Substitutions in a minibinder against a DUF4304 domain protein

The target was a bacterial DUF4304 domain-containing protein.

Target sequence: MSDNIDQIKRELESLGYKTGLFNSQYGEVITFPYMVETGSHQGRRFLLGISMQGSEPYPEYPPHWIHISPAIDDGKGGAVEKYCDDKYREWSALSRPPGDIWDQLPVKDMQAYLCEHLRRFWNGI

Starting minibinder, 63 residues: PPPMSEEEREEYRELMEEIDELEQEVEQRYVRAGNDEEARARLKEIYRLLFRLRHAIYKYFQQ

Structure prediction before any mutation:
């Protein structure tokens, strides 16, 4: 487990999430149960995953990929990469880093990622 | 657990909108503080408190 992944895992666990981990074509994926806060899926519960792009250091760079199980379609006609893991879970993988917002946050941590980025991500689906 | 009811979703949205307004005020003050490190540190503490509140509400509705 890389130092980046270990730090993200510790932050999620400090927020009360039970985390998991698996290897994928997108690198190491940290998973946690998640209740959707916004958008058309508000109130649904998924297993979410996040992974870094390449060897980018956290928290200088935010997580890059959002993984969603069970798999979803984003409704925008863009490519949503779907795959199965070795436990037969179906995932959608989306390249959805926070972009410019990350550098504007007073604090760069997973609490801010969940509260700012994931809420906005789900509001657009 | 089952998905949130329509009433629960509406209540959650209203609570989160109120917190969103407070966060925006803190963010604006943080930008205006510029290089004032003491003010920025205090605003970070307030920002973290708002996140803790948001997370507590989230956990309540997650059940």
């Amino acid at each position: 487990m890389s130092d980046n992944i270990d730090q993200i895992k510790r932050e999620l666990e400090s927020l009360g999430y039970k985390t998991g981990l698996f290897n994928s074509q997108y690198g190491e994926v940290i998973t946690f149960p998640y209740m959707v806060e916004t958008g058309s899926h508000q109130g649904r519960r998924f297993l979410l995953g996040i992974s870094m792009q390449g060897s980018e250091p956290y928290p200088e760079y935010p997580p890059h990929w959002i993984h969603i199980s069970p798999a979803i379609d984003d409704g925008k006609g863009g490519a949503v990469e779907k795959y199965c893991d070795d436990k037969y879970r179906e995932w959608s993988a989306l390249s959805r880093p926070p972009g410019d917002i990350w550098d504007q946050l007073p604090v760069k941590d997973m609490q801010a990622y969940l509260c700012e980025h994931l809420r906005r991500f789900w509001n657009g689906i | 657990p089952p998905p949130m009811s329509e009433e629960e979703r509406e209540e959650y949205r209203e609570l989160m909108e109120e917190i969103d307004e407070l966060e925006q005020e803190v963010e604006q003050r943080y930008v205006r503080a510029g290089n004032d490190e003491e003010a920025r540190a205090r605003l970070k503490e307030i920002y973290r408190l708002l996140f803790r509140l948001r997370h507590a509400i989230y956990k309540y509705f997650q059940q």

All structures and binding outcomes below are computer predictions, not measurements.

Round 1. The binder received p.Arg9Tyr/p.Phe51Tyr/p.Arg54Trp/p.Phe61His. In its first helix, Arg9 had touched target Gln42. In its second, Phe51 had rested on target Gln111, Ala112, Cys115 and Glu116, Arg54 on Cys115 and Arg119, and Phe61 on Met35. Predicted binding verdict: worsened. The model could not place the variant reliably, so no single substitution could be blamed. The starting design remained the reference.

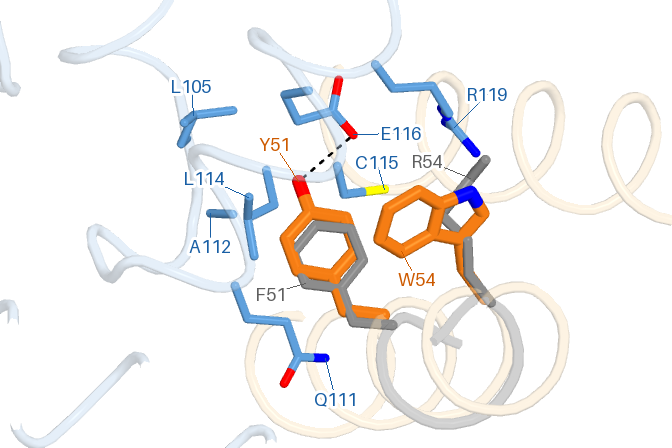
Binder p.Phe51Tyr/p.Arg54Trp near target Gln111, Cys115 and Arg119, with old side chains gray, new ones orange and target residues blue. Throughout, dashed lines are the polar contacts of just the one model drawn; some don't hold up in repeat predictions, and the text doesn't count them.

Round 2. The substitution p.Tyr12Phe altered a first-helix residue that had lain against target Met35 and hydrogen-bonded to Glu37. Here the change lowered predicted binding. No dependable pose emerged. Phenylalanine lacks only the hydroxyl, so the bond to Glu37 probably mattered in this early interface.

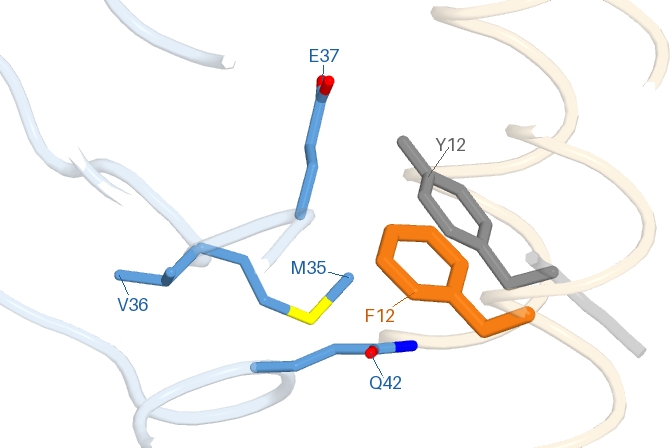
Binder p.Tyr12Phe near target Met35 and Glu37.

Round 3. Next came p.Arg54His, where the arginine had touched target Cys115 and the similarly charged Arg119. The substitution was predicted to be unfavorable for binding. The complex was too uncertain to explain why; removing this likely repulsion was not enough by itself.

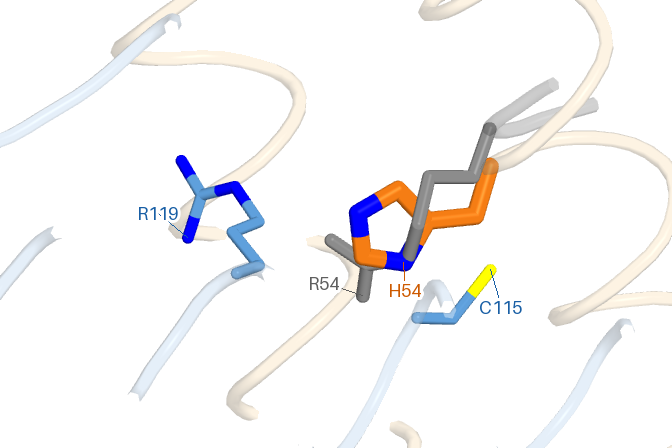
Binder p.Arg54His near target Cys115 and Arg119.

Round 4. The set was p.Tyr12Phe/p.Arg13Glu/p.Tyr30Leu/p.Phe51Tyr. Tyr12 had bonded to target Glu37 and Phe51 had covered the helix around target Cys115, while Arg13 and Tyr30 had no lasting partners. This binder was expected to bind more weakly than the reference. Its placement was unresolved, and the loss of the Tyr12 hydroxyl, already costly alone, may have sufficed.

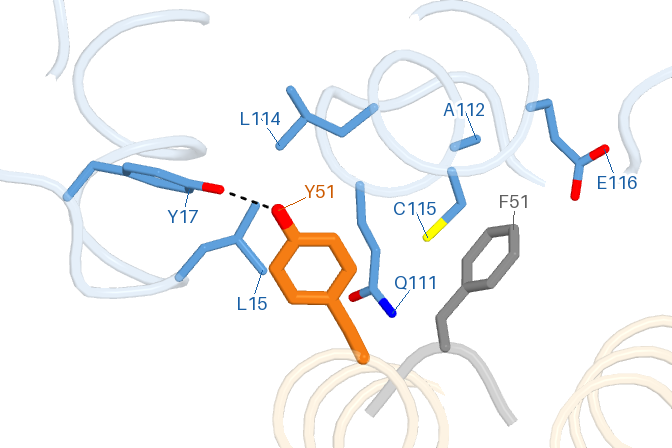
Binder p.Phe51Tyr near target Gln111, Ala112, Cys115 and Glu116.

Round 5. In p.Glu23Arg/p.Gln24Arg/p.Glu27Ile/p.Arg54His, both first-helix glutamates had sat near the target's acidic Glu116. Gln24 had been free, and Arg54 had faced target Cys115 and Arg119. Predicted call: greatly enhanced binding. Arg23 formed a salt bridge with target Glu116, despite lying near Arg119, and Ile27 met target Leu105. His54 kept the old contacts and added a hydrogen bond to target Glu37, while Arg24 stayed free. Exchanging repulsion for charge pairing and nonpolar contact plausibly drove the gain. Since His54 had lost ground alone, its effect evidently depended on context. All four were carried into the new reference.

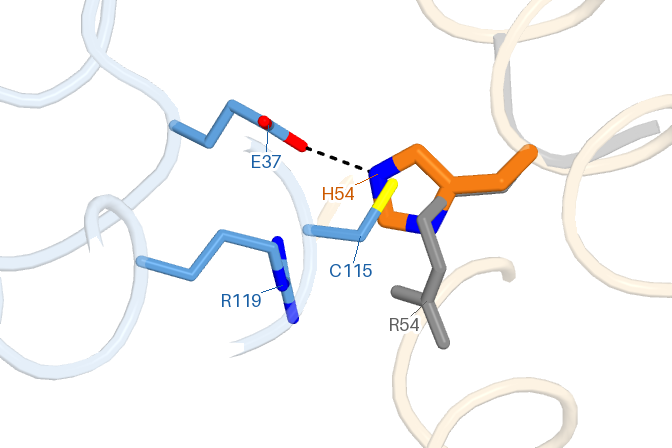
Binder p.Arg54His near target Glu37, Cys115 and Arg119.

Round 6. The binder received p.Met16Glu/p.Asp20Glu/p.Val31Tyr/p.Tyr47Phe. Met16 had grazed target Glu37 and Arg119, Asp20 had paired with Arg119, and Val31 had touched Gln104. Tyr47 had lain on target Pro106 and Val107 and hydrogen-bonded to Glu116. Predicted binding verdict: much worsened. No credible pose was found. Losing the Tyr47 hydroxyl and putting an acid near target Glu37 were both possible causes.

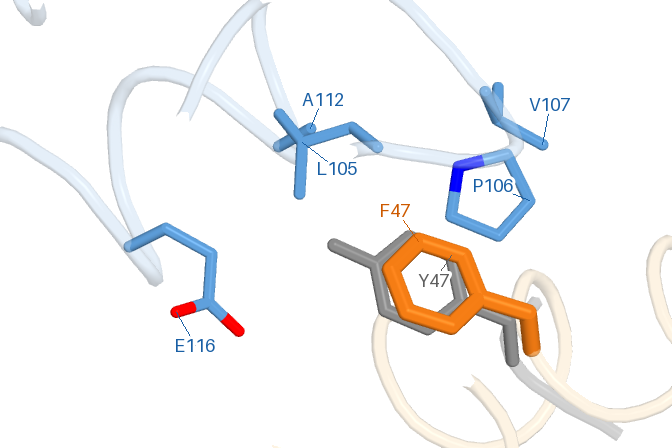
Binder p.Tyr47Phe near target Pro106, Val107 and Glu116.

Round 7. Near the end of the second helix, p.Phe61Leu replaced a ring that by now only skimmed target Met35. Here the substitution raised predicted binding. Leucine touched Met35 just as lightly, and hydrogen bonds from binder Tyr12 to target Glu37 and binder Arg13 to target Gln42 disappeared. The contacts did not explain the gain, though the Tyr12 bond now seemed dispensable. Leu61 joined the reference.

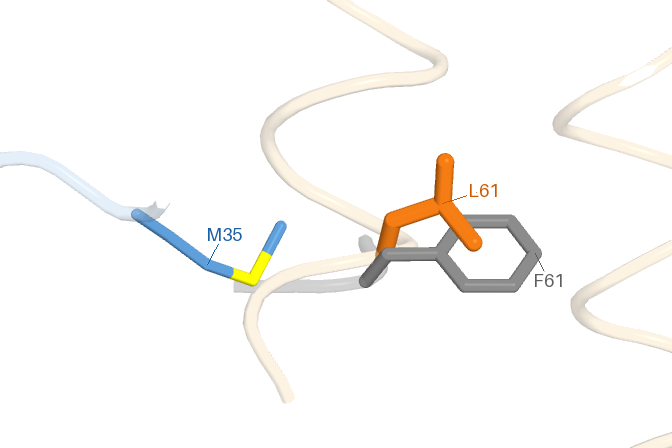
Binder p.Phe61Leu beside target Met35.

Round 8. The set was p.Arg13Gly/p.Met16Tyr/p.Tyr58Phe/p.Leu61Ala. Arg13 had touched target Gln42, and Met16 and Leu61 had made only glancing contacts. Tyr58 had rested on target Met35 and Glu37, hydrogen-bonding to the Met35 backbone. The combination was predicted to be strongly unfavorable for binding. Tyr16 gained bonds to target Glu37 and Arg119, but Phe58 only brushed Glu37, and Gly13 and Ala61 lost contact. The missing Tyr58 hydroxyl may have mattered, as may glycine's tendency to loosen helices.

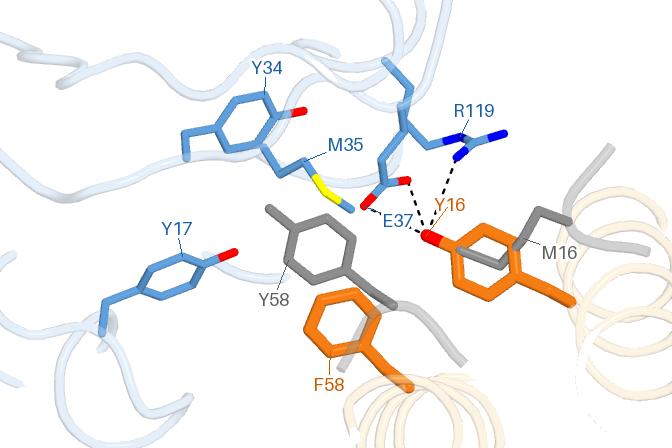
Binder p.Tyr58Phe/p.Met16Tyr near target Met35, Glu37 and Arg119.

Round 9. The substitution p.Arg48Ser changed a second-helix residue that had lain against target Val107. This binder was expected to bind far more weakly than the reference. Serine scarcely reached Val107. Arginine's long stem and broad tip probably covered this nonpolar loop residue in a way that a short polar side chain could not.

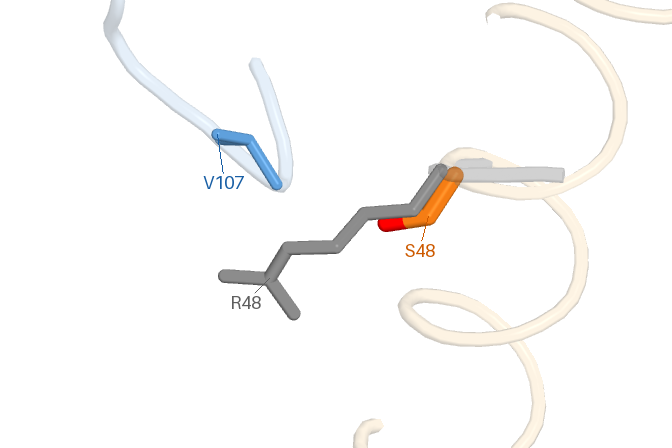
Binder p.Arg48Ser beside target Val107.

Round 10. In p.Ile27Val/p.Tyr30Ser/p.Arg48Leu/p.His54Trp, the first three positions had lined the target loop: Ile27 at Gln104 and Leu105, Tyr30 at Pro106, and Arg48 at Val107. His54 had bonded to target Glu37. Predicted call: sharply reduced binding. The variant had no trustworthy placement. Shrinking three side chains around one loop may have uncovered it, though the bulky Trp54 was also suspect.

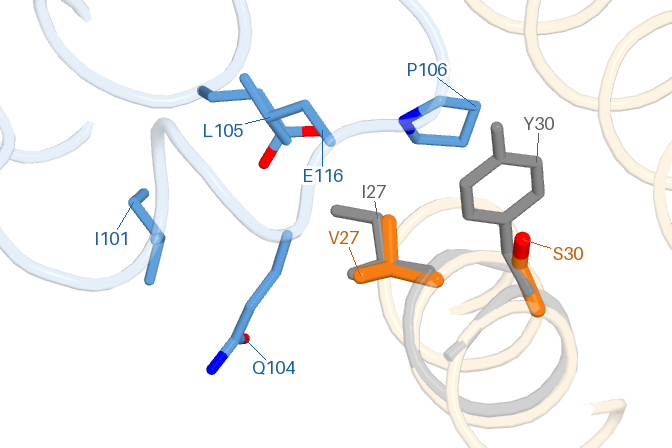
Binder p.Ile27Val/p.Tyr30Ser near target Gln104, Leu105 and Pro106.

Round 11. The substitution p.Tyr30Phe removed the hydroxyl from a ring resting on target Pro106. Predicted binding verdict: about steady. Phenylalanine kept that contact, although binder Lys44 lost touch with target Val107. The ring, a common partner for proline, appeared sufficient. The reference retained tyrosine.

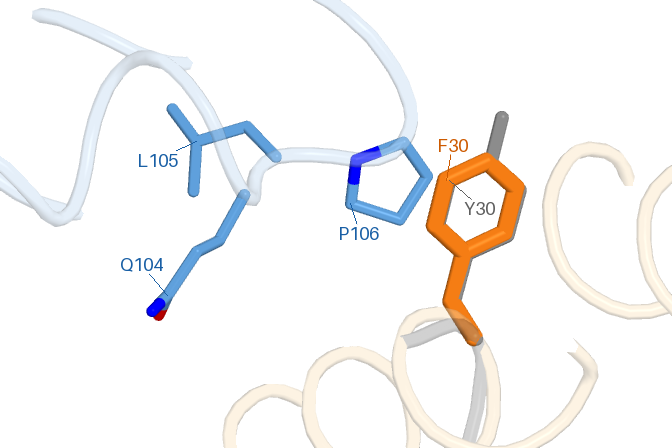
Binder p.Tyr30Phe near target Leu105 and Pro106.

Round 12. The binder received p.Glu10Gln/p.Ile27Met/p.Arg48Lys/p.Gln62Tyr. Glu10 had been free, Ile27 had touched target Gln104 and Leu105, and Arg48 had touched Val107. Gln62 had met target Met35 and bonded through its backbone to Arg45. Here the changes lowered predicted binding substantially. Met27 shifted to target Leu105 and Pro106, Lys48 still reached Val107, and Tyr62 kept Met35 but lost the Arg45 bond. Binder Val31 also left target Gln104. Several small losses may have added up.

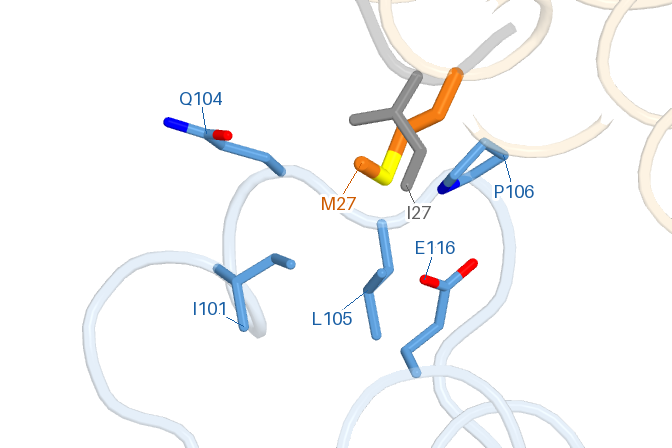
Binder p.Ile27Met near target Gln104, Leu105 and Pro106.

Round 13. The set was p.Glu17Met/p.Asp20Thr/p.Arg24Gln/p.Phe51Trp. Glu17 had grazed target Arg119, Asp20 had formed a salt bridge with it, and Arg24 had been free. Phe51 had covered target Gln111, Ala112 and Cys115. The combination was predicted to be unfavorable for binding. Gln24 bonded to target Glu116, and Trp51 reached Leu15 while leaving Ala112. Thr20 still touched target Arg119 but could not pair with its charge, a loss the new contacts perhaps failed to offset.

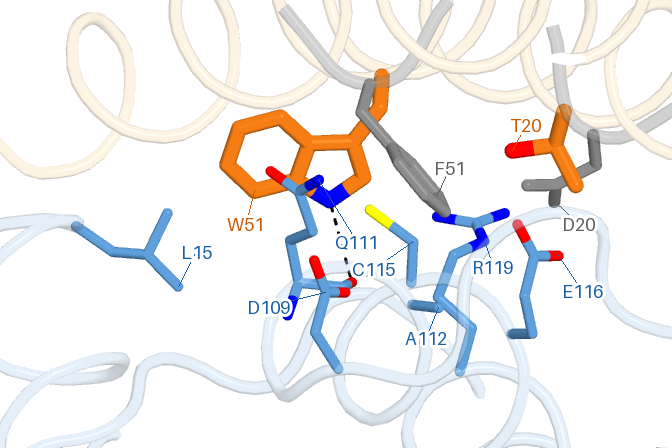
Binder p.Phe51Trp/p.Asp20Thr near target Leu15, Gln111, Cys115 and Arg119.

Round 14. In p.Glu17Asn/p.Arg23Val/p.Tyr30Lys/p.Phe51Tyr, Arg23 had paired with target Glu116 and bonded to the Cys115 backbone. Glu17 had skimmed target Arg119, Tyr30 had covered Pro106, and Phe51 had spanned Gln111, Ala112 and Cys115. This binder was expected to bind much more weakly than the reference. Its pose was uncertain. Valine could supply neither of Arg23's polar interactions, and lysine offered proline no ring, so either might have contributed.

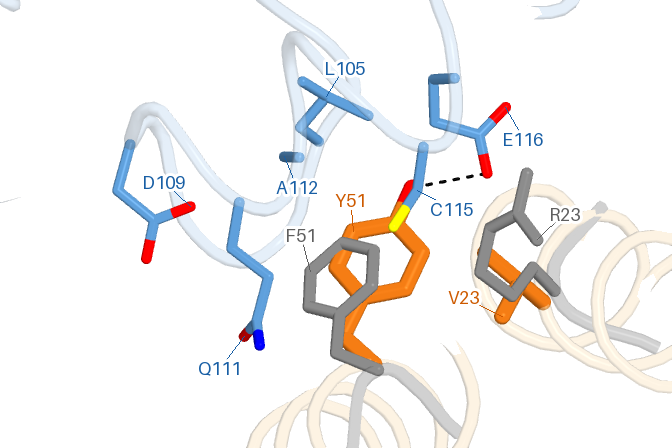
Binder p.Phe51Tyr/p.Arg23Val near target Gln111, Cys115 and Glu116.

Round 15. Next came p.Arg13Asn/p.Ile27Val/p.Tyr47Asn/p.Tyr58Gln. Arg13 had touched target Gln42, and Ile27 had touched Gln104 and Leu105. Tyr47 and Tyr58 had combined ring contacts with hydrogen bonds to target Glu116 and the Met35 backbone, respectively. Predicted call: greatly reduced binding. The binder adopted another pose, with Val27 on target Cys115, Asn47 grazing Leu15, Gln58 on Arg45 and Asn13 free. The two tyrosines had probably helped fix its orientation.

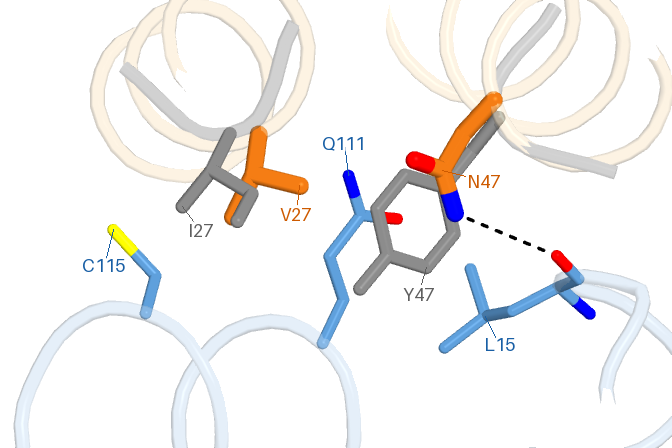
Binder p.Tyr47Asn/p.Ile27Val near target Leu15, Gln111 and Cys115, with the old binder overlaid on the new pose.

Round 16. The binder received p.Met4Pro/p.Phe51Val/p.Arg52Asn/p.Lys59Leu. Only Phe51 had held steady contacts, touching target Gln111, Ala112 and Cys115 and bonding to Gln111 through its backbone. Predicted binding verdict: improved. Val51 kept all but Ala112, which binder Tyr47 picked up. Asn52 added a hydrogen bond to target Gln111, binder His55 regained target Tyr17, and Pro4 and Leu59 stayed clear. A smaller residue at 51 may have let the helices settle together, though its share was not isolated. All four entered the reference.

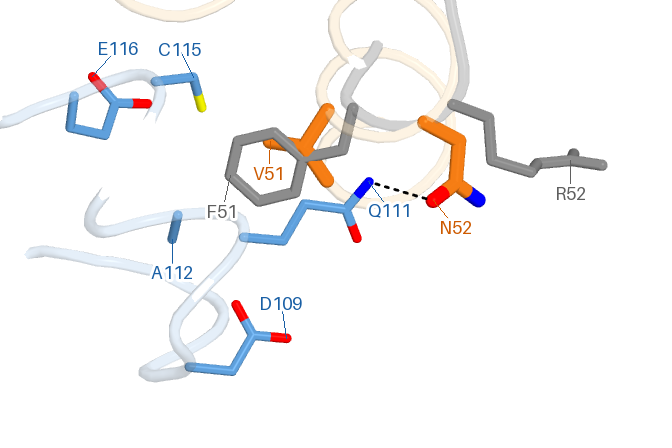
Binder p.Phe51Val/p.Arg52Asn near target Gln111, Ala112 and Cys115.

Round 17. The set was p.Arg23Tyr/p.Asn52Ala/p.Tyr58Leu/p.Leu61Ile. Arg23 had paired with target Glu116, Asn52 had bonded to Gln111, and Leu61 had skimmed Met35. Tyr58 had touched target Tyr34, Met35 and Glu37, bonding to the Met35 backbone. Here the changes lowered predicted binding markedly. Tyr23 hydrogen-bonded to target Cys115 and Glu116, binder Arg24 took over the salt bridge, and Ile61 met target Glu37. However, Ala52 and Leu58 made only faint contacts, and binder Tyr47 left target Glu116. The lost hydrogen bonds probably outweighed the replacements.

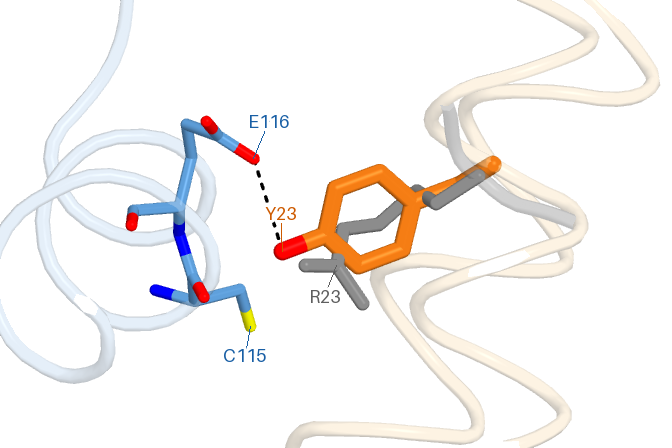
Binder p.Arg23Tyr near target Cys115 and Glu116.

Round 18. The substitution p.Tyr30Phe was applied to the updated reference, where Tyr30 still lay on target Pro106. It was predicted to be roughly neutral for binding. Phe30 touched target Leu105 as well as Pro106, again suggesting that the hydroxyl added little. It was not carried forward.

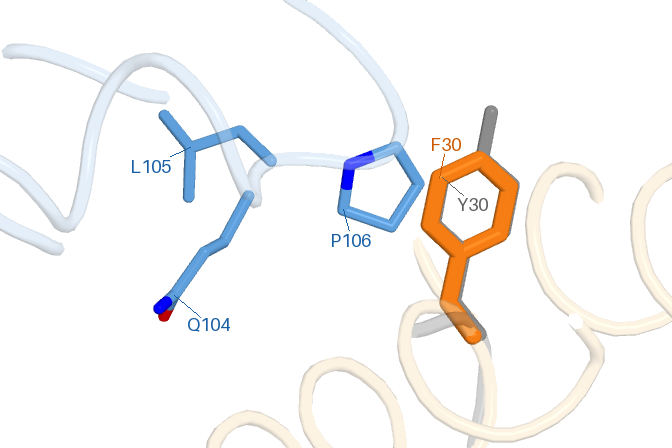
Binder p.Tyr30Phe near target Gln104, Leu105 and Pro106.

Round 19. In p.Glu17Tyr/p.Tyr30Trp/p.Val31Asn/p.Gln62Trp, Glu17 had grazed target Arg119, Tyr30 had touched Pro106, Val31 had touched Gln104, and Gln62 had met Met35 and Arg45. This binder was expected to bind about as strongly as the reference. Tyr17 reached target Thr38, Trp30 spanned Gln104 to Pro106, Asn31 bonded to the Gln104 backbone, and Trp62 added Pro33 and Tyr34. Binder Arg23 lost some packing against target Glu116. The wider coverage brought no clear gain, and the reference stood.

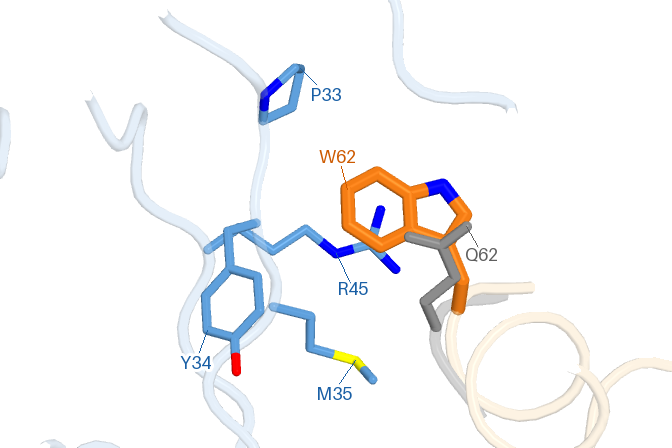
Binder p.Gln62Trp near target Pro33, Tyr34, Met35 and Arg45.

The best design was that of round 16, which also carried the substitutions of rounds 5 and 7. Its interface was confidently modelled, and its predicted binding was far better than at the start.

Final sequence: PPPPSEEEREEYRELMEEIDELRREVIQRYVRAGNDEEARARLKEIYRLLVNLHHAIYLYLQQ

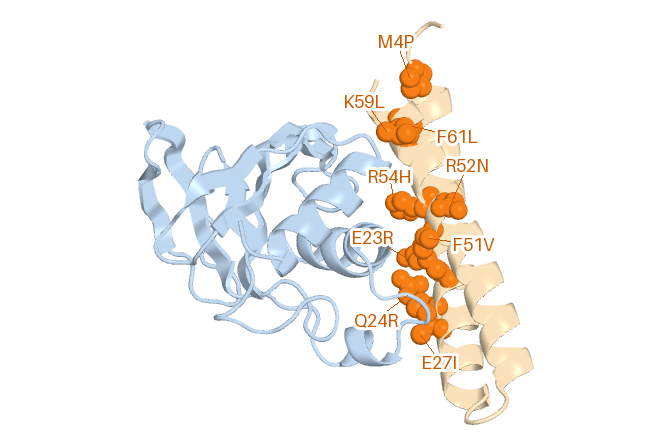
The final complex, with the target pale blue, the binder pale orange and side chains that differ from the start as orange spheres.

On the target helix bearing Glu116 and Arg119, the predictions favored complementary charges: binder Arg23 for the former and Asp20 for the latter, with Tyr47 also bonding to Glu116. Compact Val51 and hydrogen-bonding Asn52 suited target Gln111, while His54 linked target Cys115 and Arg119 to Glu37.

Along the target's Gln104 to Val107 stretch, they favored nonpolar cover from binder Ile27, Val31 and Tyr47, an aromatic ring at 30, and the long Arg48. Elsewhere, binder His55 met target Leu15 and Tyr17, Tyr58 supplied a ring and a hydrogen bond at target Met35, and position 62 gave a backbone bond to target Arg45. Leucine was preferred over phenylalanine at binder position 61.

The predictions argued against shortening binder Arg48 and, less directly, against acids facing target Glu116, tyrosine or tryptophan at binder 51, tryptophan at 54, and removing the hydroxyls of Tyr47 or Tyr58. Those latter cautions came from combined substitutions and remained inferences. Extra contacts at the rim did not by themselves improve predicted binding.